# Nanobody changes at the interface with KpsF

The target is the bacterial arabinose 5-phosphate isomerase KpsF.

Target sequence: MRLRDLMTRDLPSAAPDDTIGEAARKMVAGDVKALPVCAEGRLVGILTDWDVTRAVAASASPTTEPVARWMSEQPVAAPPDALLTDASELMAQYQIHHLPVVRDGMVEGMVHLDVDWNRLGEAGMPAPSFQSRI

Starting nanobody sequence: QVQLQESGGGLVQAGGSLRLSCAASGSSAGIDYGGWYRQAPGKQRELVAHSASDGETNYADSVKGRFTISRDNAKNTVYLQMNSLKPEDTAVYYCNAFLRIVVNLRVLYWGQGTQVTVSS

A model of the two together, with the target as the first chain:
């Protein structure tokens, strides 16, 4: 099974100049814990619910603080043709919980550690030797 | 360590030209995708040009016909040729690229930026 076969498509994304409050609303509305941050469809960063939490903890204003200040600018990504088993082993090894699926800089989908592993097990796909309970 | 390094910025008169370079170093990994962005003071970083792995190129409307992105895969380098420069092109220019760290993973890297100043 390849990432394109089970990735979540049509996810919300953020722009770098979106506010943190706008991003948080997108996460809640889309029931997602991370947003790819895109400029004209090209991945430029990733924002997680933990990044939003850090912003709030630092007293950042949700109505004025931009996503670009709080996002990770070095997201890890994988191509849609990557095998799920290979990608999941690397996600576990590097403790990556949200993996953008990207072709030529364009985000085509996301793989989420907590959701995809549970659903793979329920659908009869073997989870990789992902330990981790960790 | 993997790094992207921009070079070629500087001061130039309006109507002039500059060529920016973005070289990947510190790994044998190839560039999967590369782009150029710019950020003027007080503005958000915006896309200028990008080059896909299949050789397809795209440009912001504000630079079409004046700027050309190209790449030299043997040198792991992406170039931005900037012609007919205008004062509005004044910004810090950043490159980014997806670099392969293993067969199935890419990491997005950014350069540190290079200043371009176009005087009238």
């Amino acid at each position: 099974m390849r990432l394109r076969d089970l990735m979540t498509r049509d996810l919300p994304s953020a722009a770098p100049d979106d506010t943190i409050g706008e991003a948080a609303r997108k996460m809640v509305a889309g029931d997602v814990k991370a947003l790819p941050v895109c400029a004209e469809g090209r991945l430029v960063g990733i924002l997680t619910d933990w990044d939003v939490t850090r912003a709030v903890a630092a007293s950042a204003s949700p109505t004025t603080e931009p996503v670009a200040r709080w996002m990770s600018e070095q997201p890890v990504a994988a191509p849609p043709d990557a095998l799920l088993t290979d990608a999941s082993e690397l996600m576990a090894q590097y403790q990556i919980h949200h993996l953008p699926v990207v072709r030529d800089g364009m985000v085509e989908g996301m793989v989420h550690l907590d959701v995809d592993w549970n659903r793979l097990g329920e659908a009869g796909m073997p989870a990789p030797s992902f330990q981790s309970r960790i | 360590q993997v790094q992207l390094q921009e070079s070629g910025g500087g001061l130039v008169q309006a109507g002039g030209s500059l060529r920016l370079s973005c070289a990947a170093s510190g790994s044998s990994a190839g560039i999967d995708y590369g782009g150029w962005y710019r950020q003027a003071p007080g503005k958000q970083r915006e896309l200028v040009a990008h080059s896909a792995s299949d050789g397809e190129t795209n440009y912001a409307d504000s630079v079409k016909g004046r700027f050309t992105i190209s790449r030299d895969n043997a040198k792991n380098t992406v170039y931005l040729q900037m012609n007919s420069l205008k004062p509005e092109d004044t910004a810090v220019y950043y490159c980014n690229a997806f670099l392969r760290i293993v067969v199935n993973l890419r990491v997005l890297y950014w350069g540190q930026g290079t200043q371009v100043t176009v005087s009238s």

All structures and effects described here come from comparing predicted complexes, and none is measured.

## CDR3 and its neighbouring loops

Candidate 1 makes N96F+L105P+L108I in the binder's CDR3 (numbered sequentially along the chain), and predicted affinity falls relative to the starting design. The model places neither binder on the target with confidence, so no contact explains the difference.

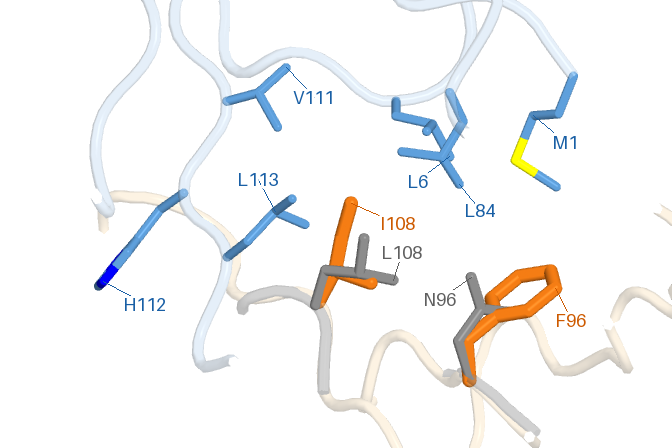
L108I and N96F near target L6, L84 and L113, with the old binder laid onto the new pose, old side chains in gray, new ones in orange and target residues in blue. Only one of the repeated predictions is pictured each time, with dashes for its possible hydrogen bonds; only those that persist from model to model count as bonds in the text.

Candidate 2, A52G+S53T+L108S, spans CDR2 and CDR3 and is predicted to impair binding. Glycine adds flexibility and serine removes hydrophobic surface, but the placement is too uncertain to show whether either matters.

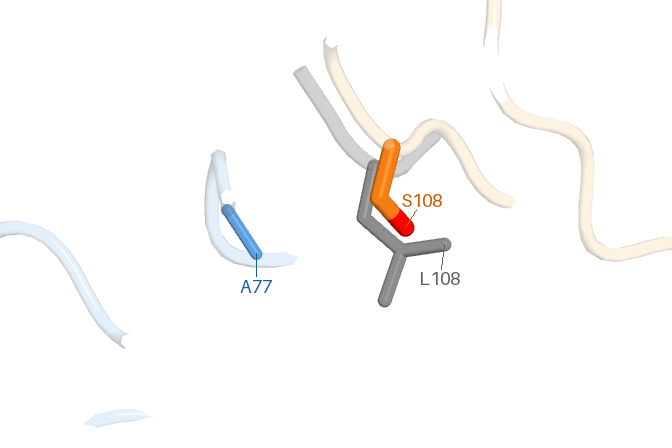
L108S near target A77, with the old binder laid onto the new pose.

With L105Y alone, candidate 3 is less likely to bind, by the model. A larger, aromatic side chain at this CDR3 position does not give the binder a defined site.

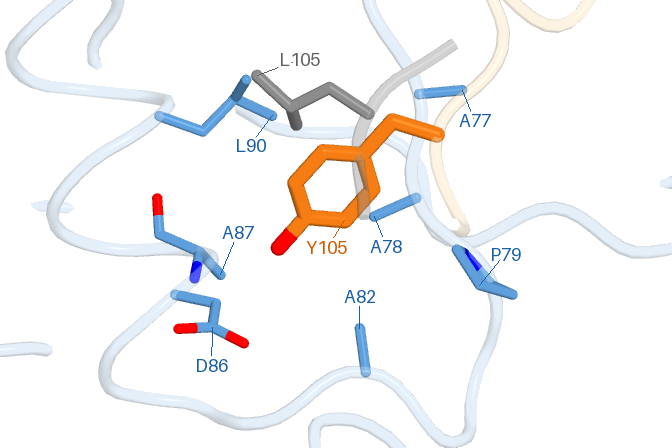
L105Y beside target A77, P79 and L90.

In candidate 4, Y33R+N104E, the modelled interface deteriorates. CDR1 gains a positive charge and CDR3 a negative one, and no partner can be reliably assigned to either.

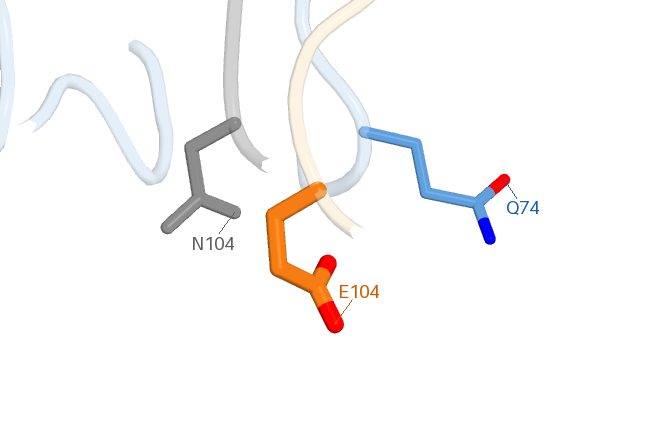
N104E near target Q74, with the old binder laid onto the new pose.

Candidate 5 carries F98Y+V102I, and predicted affinity falls. These conservative CDR3 changes add a hydroxyl and a methylene group, respectively, and leave the binding mode unresolved.

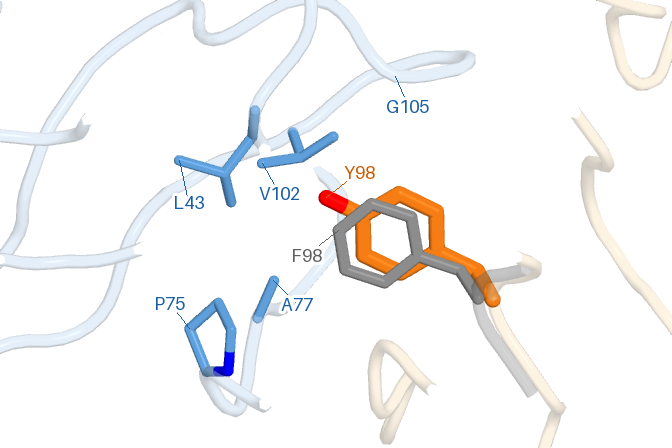
F98Y among target L43, V102 and G105.

For candidate 6, F98I+L108F+Y109S is predicted to impair binding. Aromatic bulk is redistributed along CDR3, again without a complex reliable enough to interpret. The starting design remains the running best.

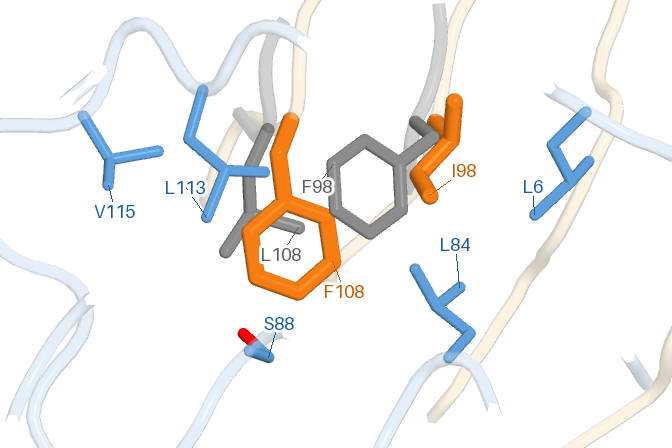
L108F and F98I near target L6, L84 and L113, with the old binder laid onto the new pose.

Candidate 7 makes N104I, and predicted affinity rises sharply. With asparagine the binder has no trustworthy placement, whereas isoleucine rests against target A82 and the helix residues D86, A87 and L90. A branched hydrophobic side chain probably suits this largely nonpolar patch better than an amide, which is costly to bury without hydrogen bonds. This candidate becomes the running best.

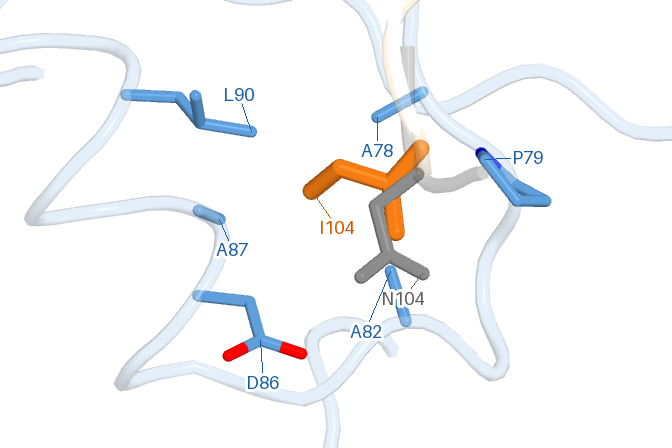
N104I beside target A82, D86, A87 and L90.

## CDR1 and the middle of CDR3

Candidate 8 adds D32P+I104M, and the modelled interface deteriorates markedly. Methionine retains contact with target A82, D86 and A87 but misses L90. In CDR1, proline gives up the aspartate's glancing contact with target D104, and binder Y33 loses target G105. A poorer fit against the helix or a reshaped CDR1 could be responsible.

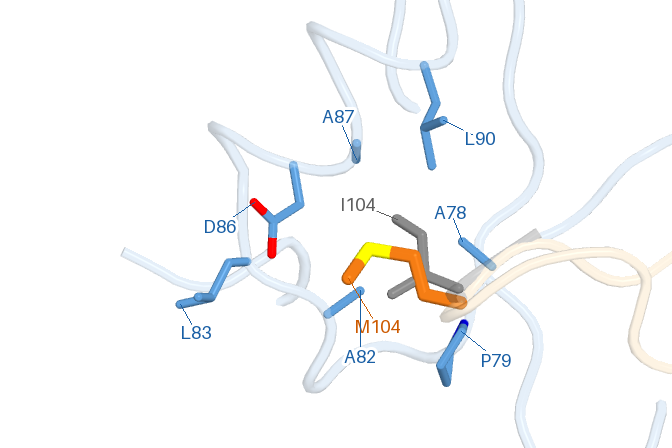
I104M beside target A82, D86, A87 and L90.

With D32Y+Y33R, candidate 9 is far less likely to bind, by the model. In the running best, binder D32 grazes target D104, and binder Y33 lies against target R42, D104 and G105. An arginine there might be repelled by target R42, but the variant cannot be placed reliably enough to tell.

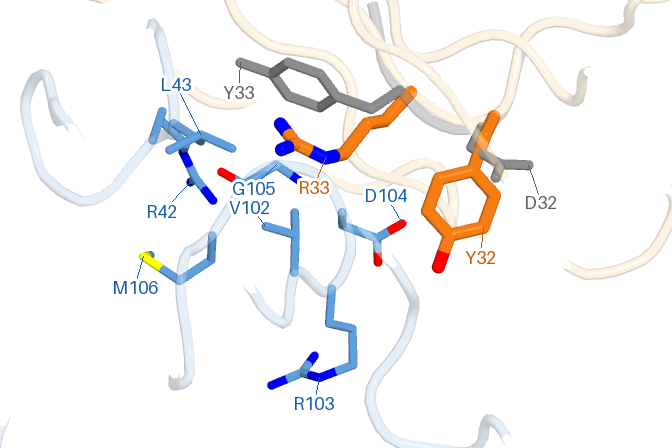
Y33R and D32Y near target R42, D104 and G105, with the variant laid onto the earlier design's pose.

Candidate 10, L105A+R106L, is predicted to impair binding severely. Alanine still reaches target L90 but loses V76, and binder V107 parts from target Q74. Leucine at 106 preserves the backbone hydrogen bond with target A77 and the contact with P79, and adds packing against A77. The shortened side chain at 105 is thus the likelier cause, although it is not tested separately.

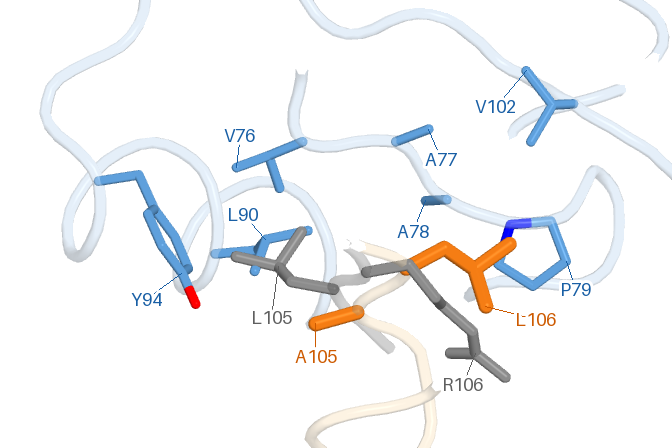
R106L and L105A beside target V76, A77, P79 and L90.

In candidate 11, Y33I+L108A, predicted affinity falls steeply. Binder L108 in the running best sits against target V44 and P75 and shares a backbone hydrogen bond with P75. Alanine would offer much less packing there, and isoleucine at 33 removes the ring beside target R42. The new contacts are too uncertain to assign the loss to either change.

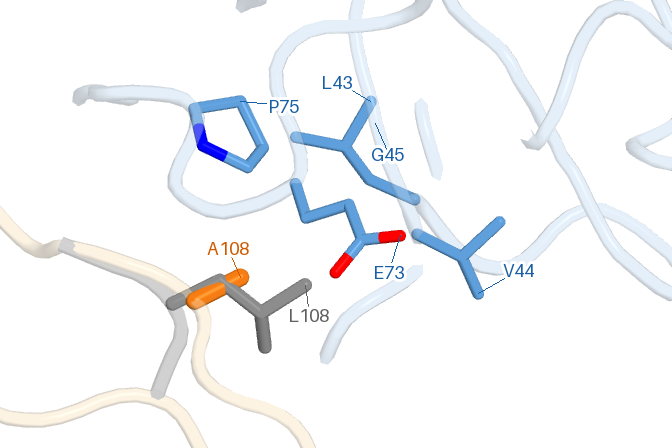
L108A beside target V44, E73 and P75.

Candidate 12 combines R100E+I104G+L105V and is much less likely to bind, by the model. Binder R100 has no persistent partner, but I104 and L105 both touch target L90. Shrinking them plausibly removes a hydrophobic anchor, and the model no longer finds a dependable placement.

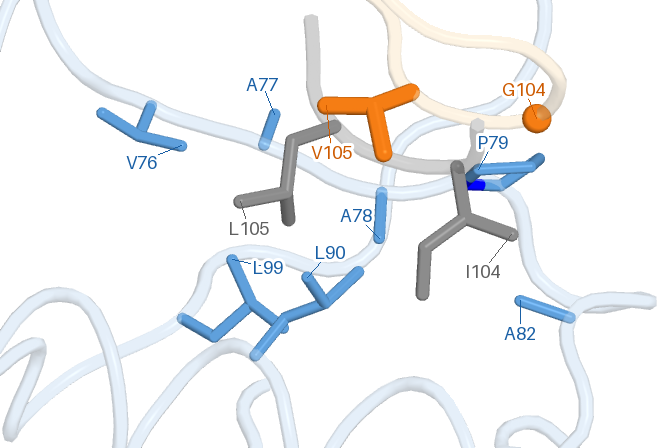
L105V and I104G near target V76, A82 and L90, with the variant laid onto the earlier design's pose.

With Y33F+L105I+V107H in candidate 13, the modelled interface deteriorates greatly. Isoleucine alters the branching of the side chain that met target V76 and L90, and histidine puts a polar ring where valine met target Q74. Position 33 loses only a hydroxyl. The binding mode becomes uncertain, leaving the cause open.

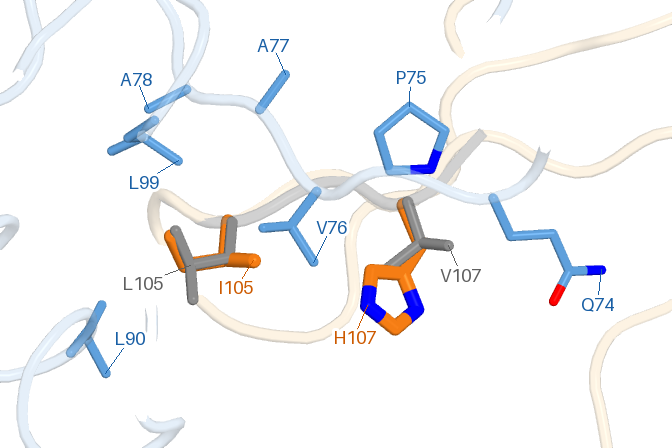
L105I and V107H near target Q74, V76 and L90.

Candidate 14, Y33S+V103R, is predicted to improve binding. Valine at 103 has no lasting contact, whereas arginine forms a salt bridge with target E89 and lies against L90, pairing its charged tip and aliphatic stem with neighbouring helix residues. Serine at 33 keeps target D104 but gives up R42 and G105. Binder L47 now reaches target R42 and binder H50 hydrogen-bonds to the backbone of target D104, although binder D32 comes close to that aspartate's like charge. Either change may contribute, and both enter the running best.

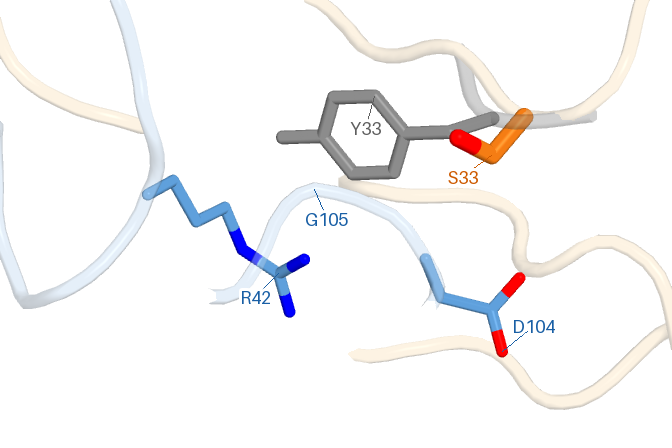
Y33S beside target R42, D104 and G105.

## CDR2 and the flanks of CDR3

Candidate 15 introduces H50F+A52N+R106W, and predicted affinity rises. Phenylalanine forgoes the histidine's hydrogen bonds to target R42 and D104, but stays against both and also reaches G105. Asparagine at 52 touches target D104, as alanine does. Tryptophan retains the backbone hydrogen bond with target A77 and offers P79 a broad ring, often a good partner for proline.

Elsewhere, binder V102 gains target L90 and binder D54 is no longer near the like charge of target D104, while binder S33 and F98 lose target D104 and A77, respectively. Better nonpolar packing and less repulsion may outweigh the losses, but no single change can be credited. All three are carried into the running best.

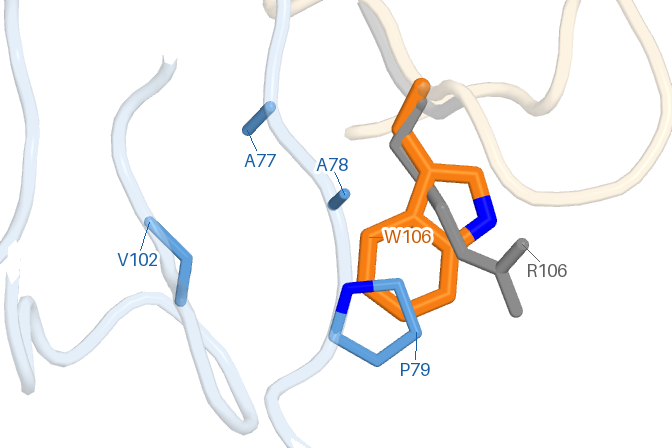
R106W beside target A77, A78 and P79.

In candidate 16, N96T+L108E, the modelled interface deteriorates sharply. Glutamate makes a salt bridge with target R42 but loses the leucine's packing against V44 and P75 and its backbone hydrogen bond with P75. Binder Y37 switches from target V44 to R42, and binder L47 loses R42. Position 96 merely trades a faint contact with target L43 for one with R42. The new charge pair appears to be poor compensation for the lost packing and backbone pairing.

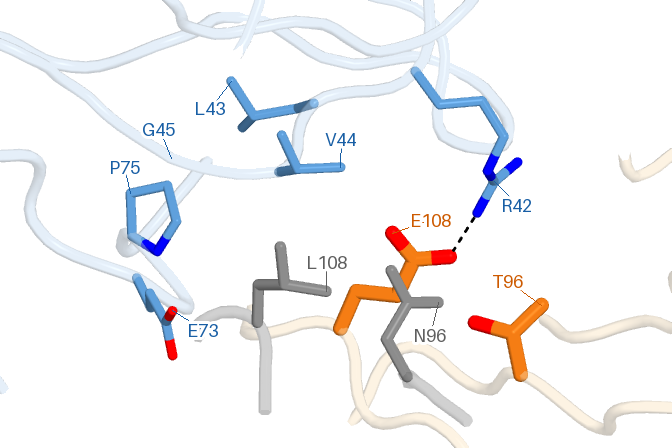
L108E and N96T near target R42, L43, V44 and P75.

Candidate 17 carries S53H+L105V and is predicted to impair binding substantially. Histidine keeps the backbone hydrogen bond to target D104 but lacks the one made by the serine side chain. Valine holds target V76 but falls short of L90, which binder R103 also loses. A new contact between binder I104 and target D86 apparently does not offset this, and the running best is unchanged.

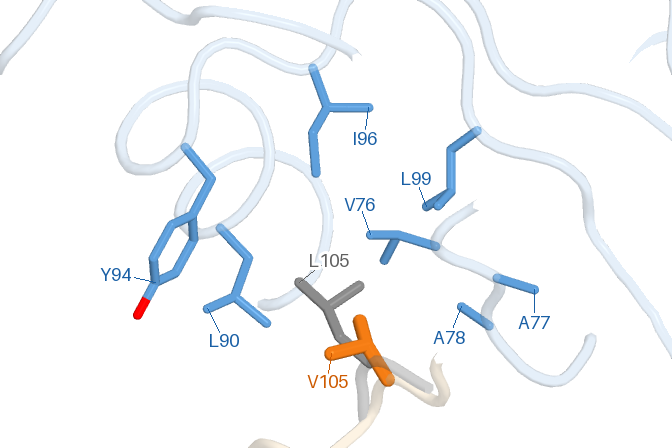
L105V among target V76, L90 and Y94.

## The interface as a whole

The best design overall is candidate 15, which carries Y33S+H50F+A52N+V103R+N104I+R106W. Its interface is modelled with confidence, and its predicted affinity is far above that of the starting design.

Final sequence: QVQLQESGGGLVQAGGSLRLSCAASGSSAGIDSGGWYRQAPGKQRELVAFSNSDGETNYADSVKGRFTISRDNAKNTVYLQMNSLKPEDTAVYYCNAFLRIVRILWVLYWGQGTQVTVSS

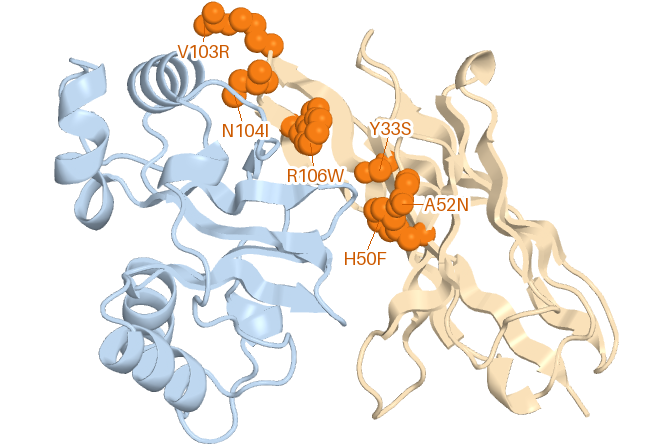
The final complex, with the target in pale blue, the binder in pale orange and side chains that differ from the start as orange spheres.

The predictions favor a CDR3 that presents fitted hydrophobic side chains around target L90. Isoleucine at binder position 104 has the clearest support, being the only gain traced to a single change. Leucine at 105 spans target V76 and L90, and arginine at 103 complements target E89. Binder positions 106 and 108 pair their backbones with target A77 and P75. The bond at 106 persists with arginine, leucine or tryptophan, while 108 appears to prefer leucine against target V44.

Around target R42 and D104, the favored combination is phenylalanine at binder position 50, asparagine at 52, a small serine at 33 and a hydrogen-bonding serine at 53. Binder F98 adds packing against target L43, and the framework's Y37 and W110 against target V44.

Although most changes are tested in combination, the predictions weigh against shrinking or reshaping binder I104, L105 and L108, and against trading their nonpolar contacts for a charge pair.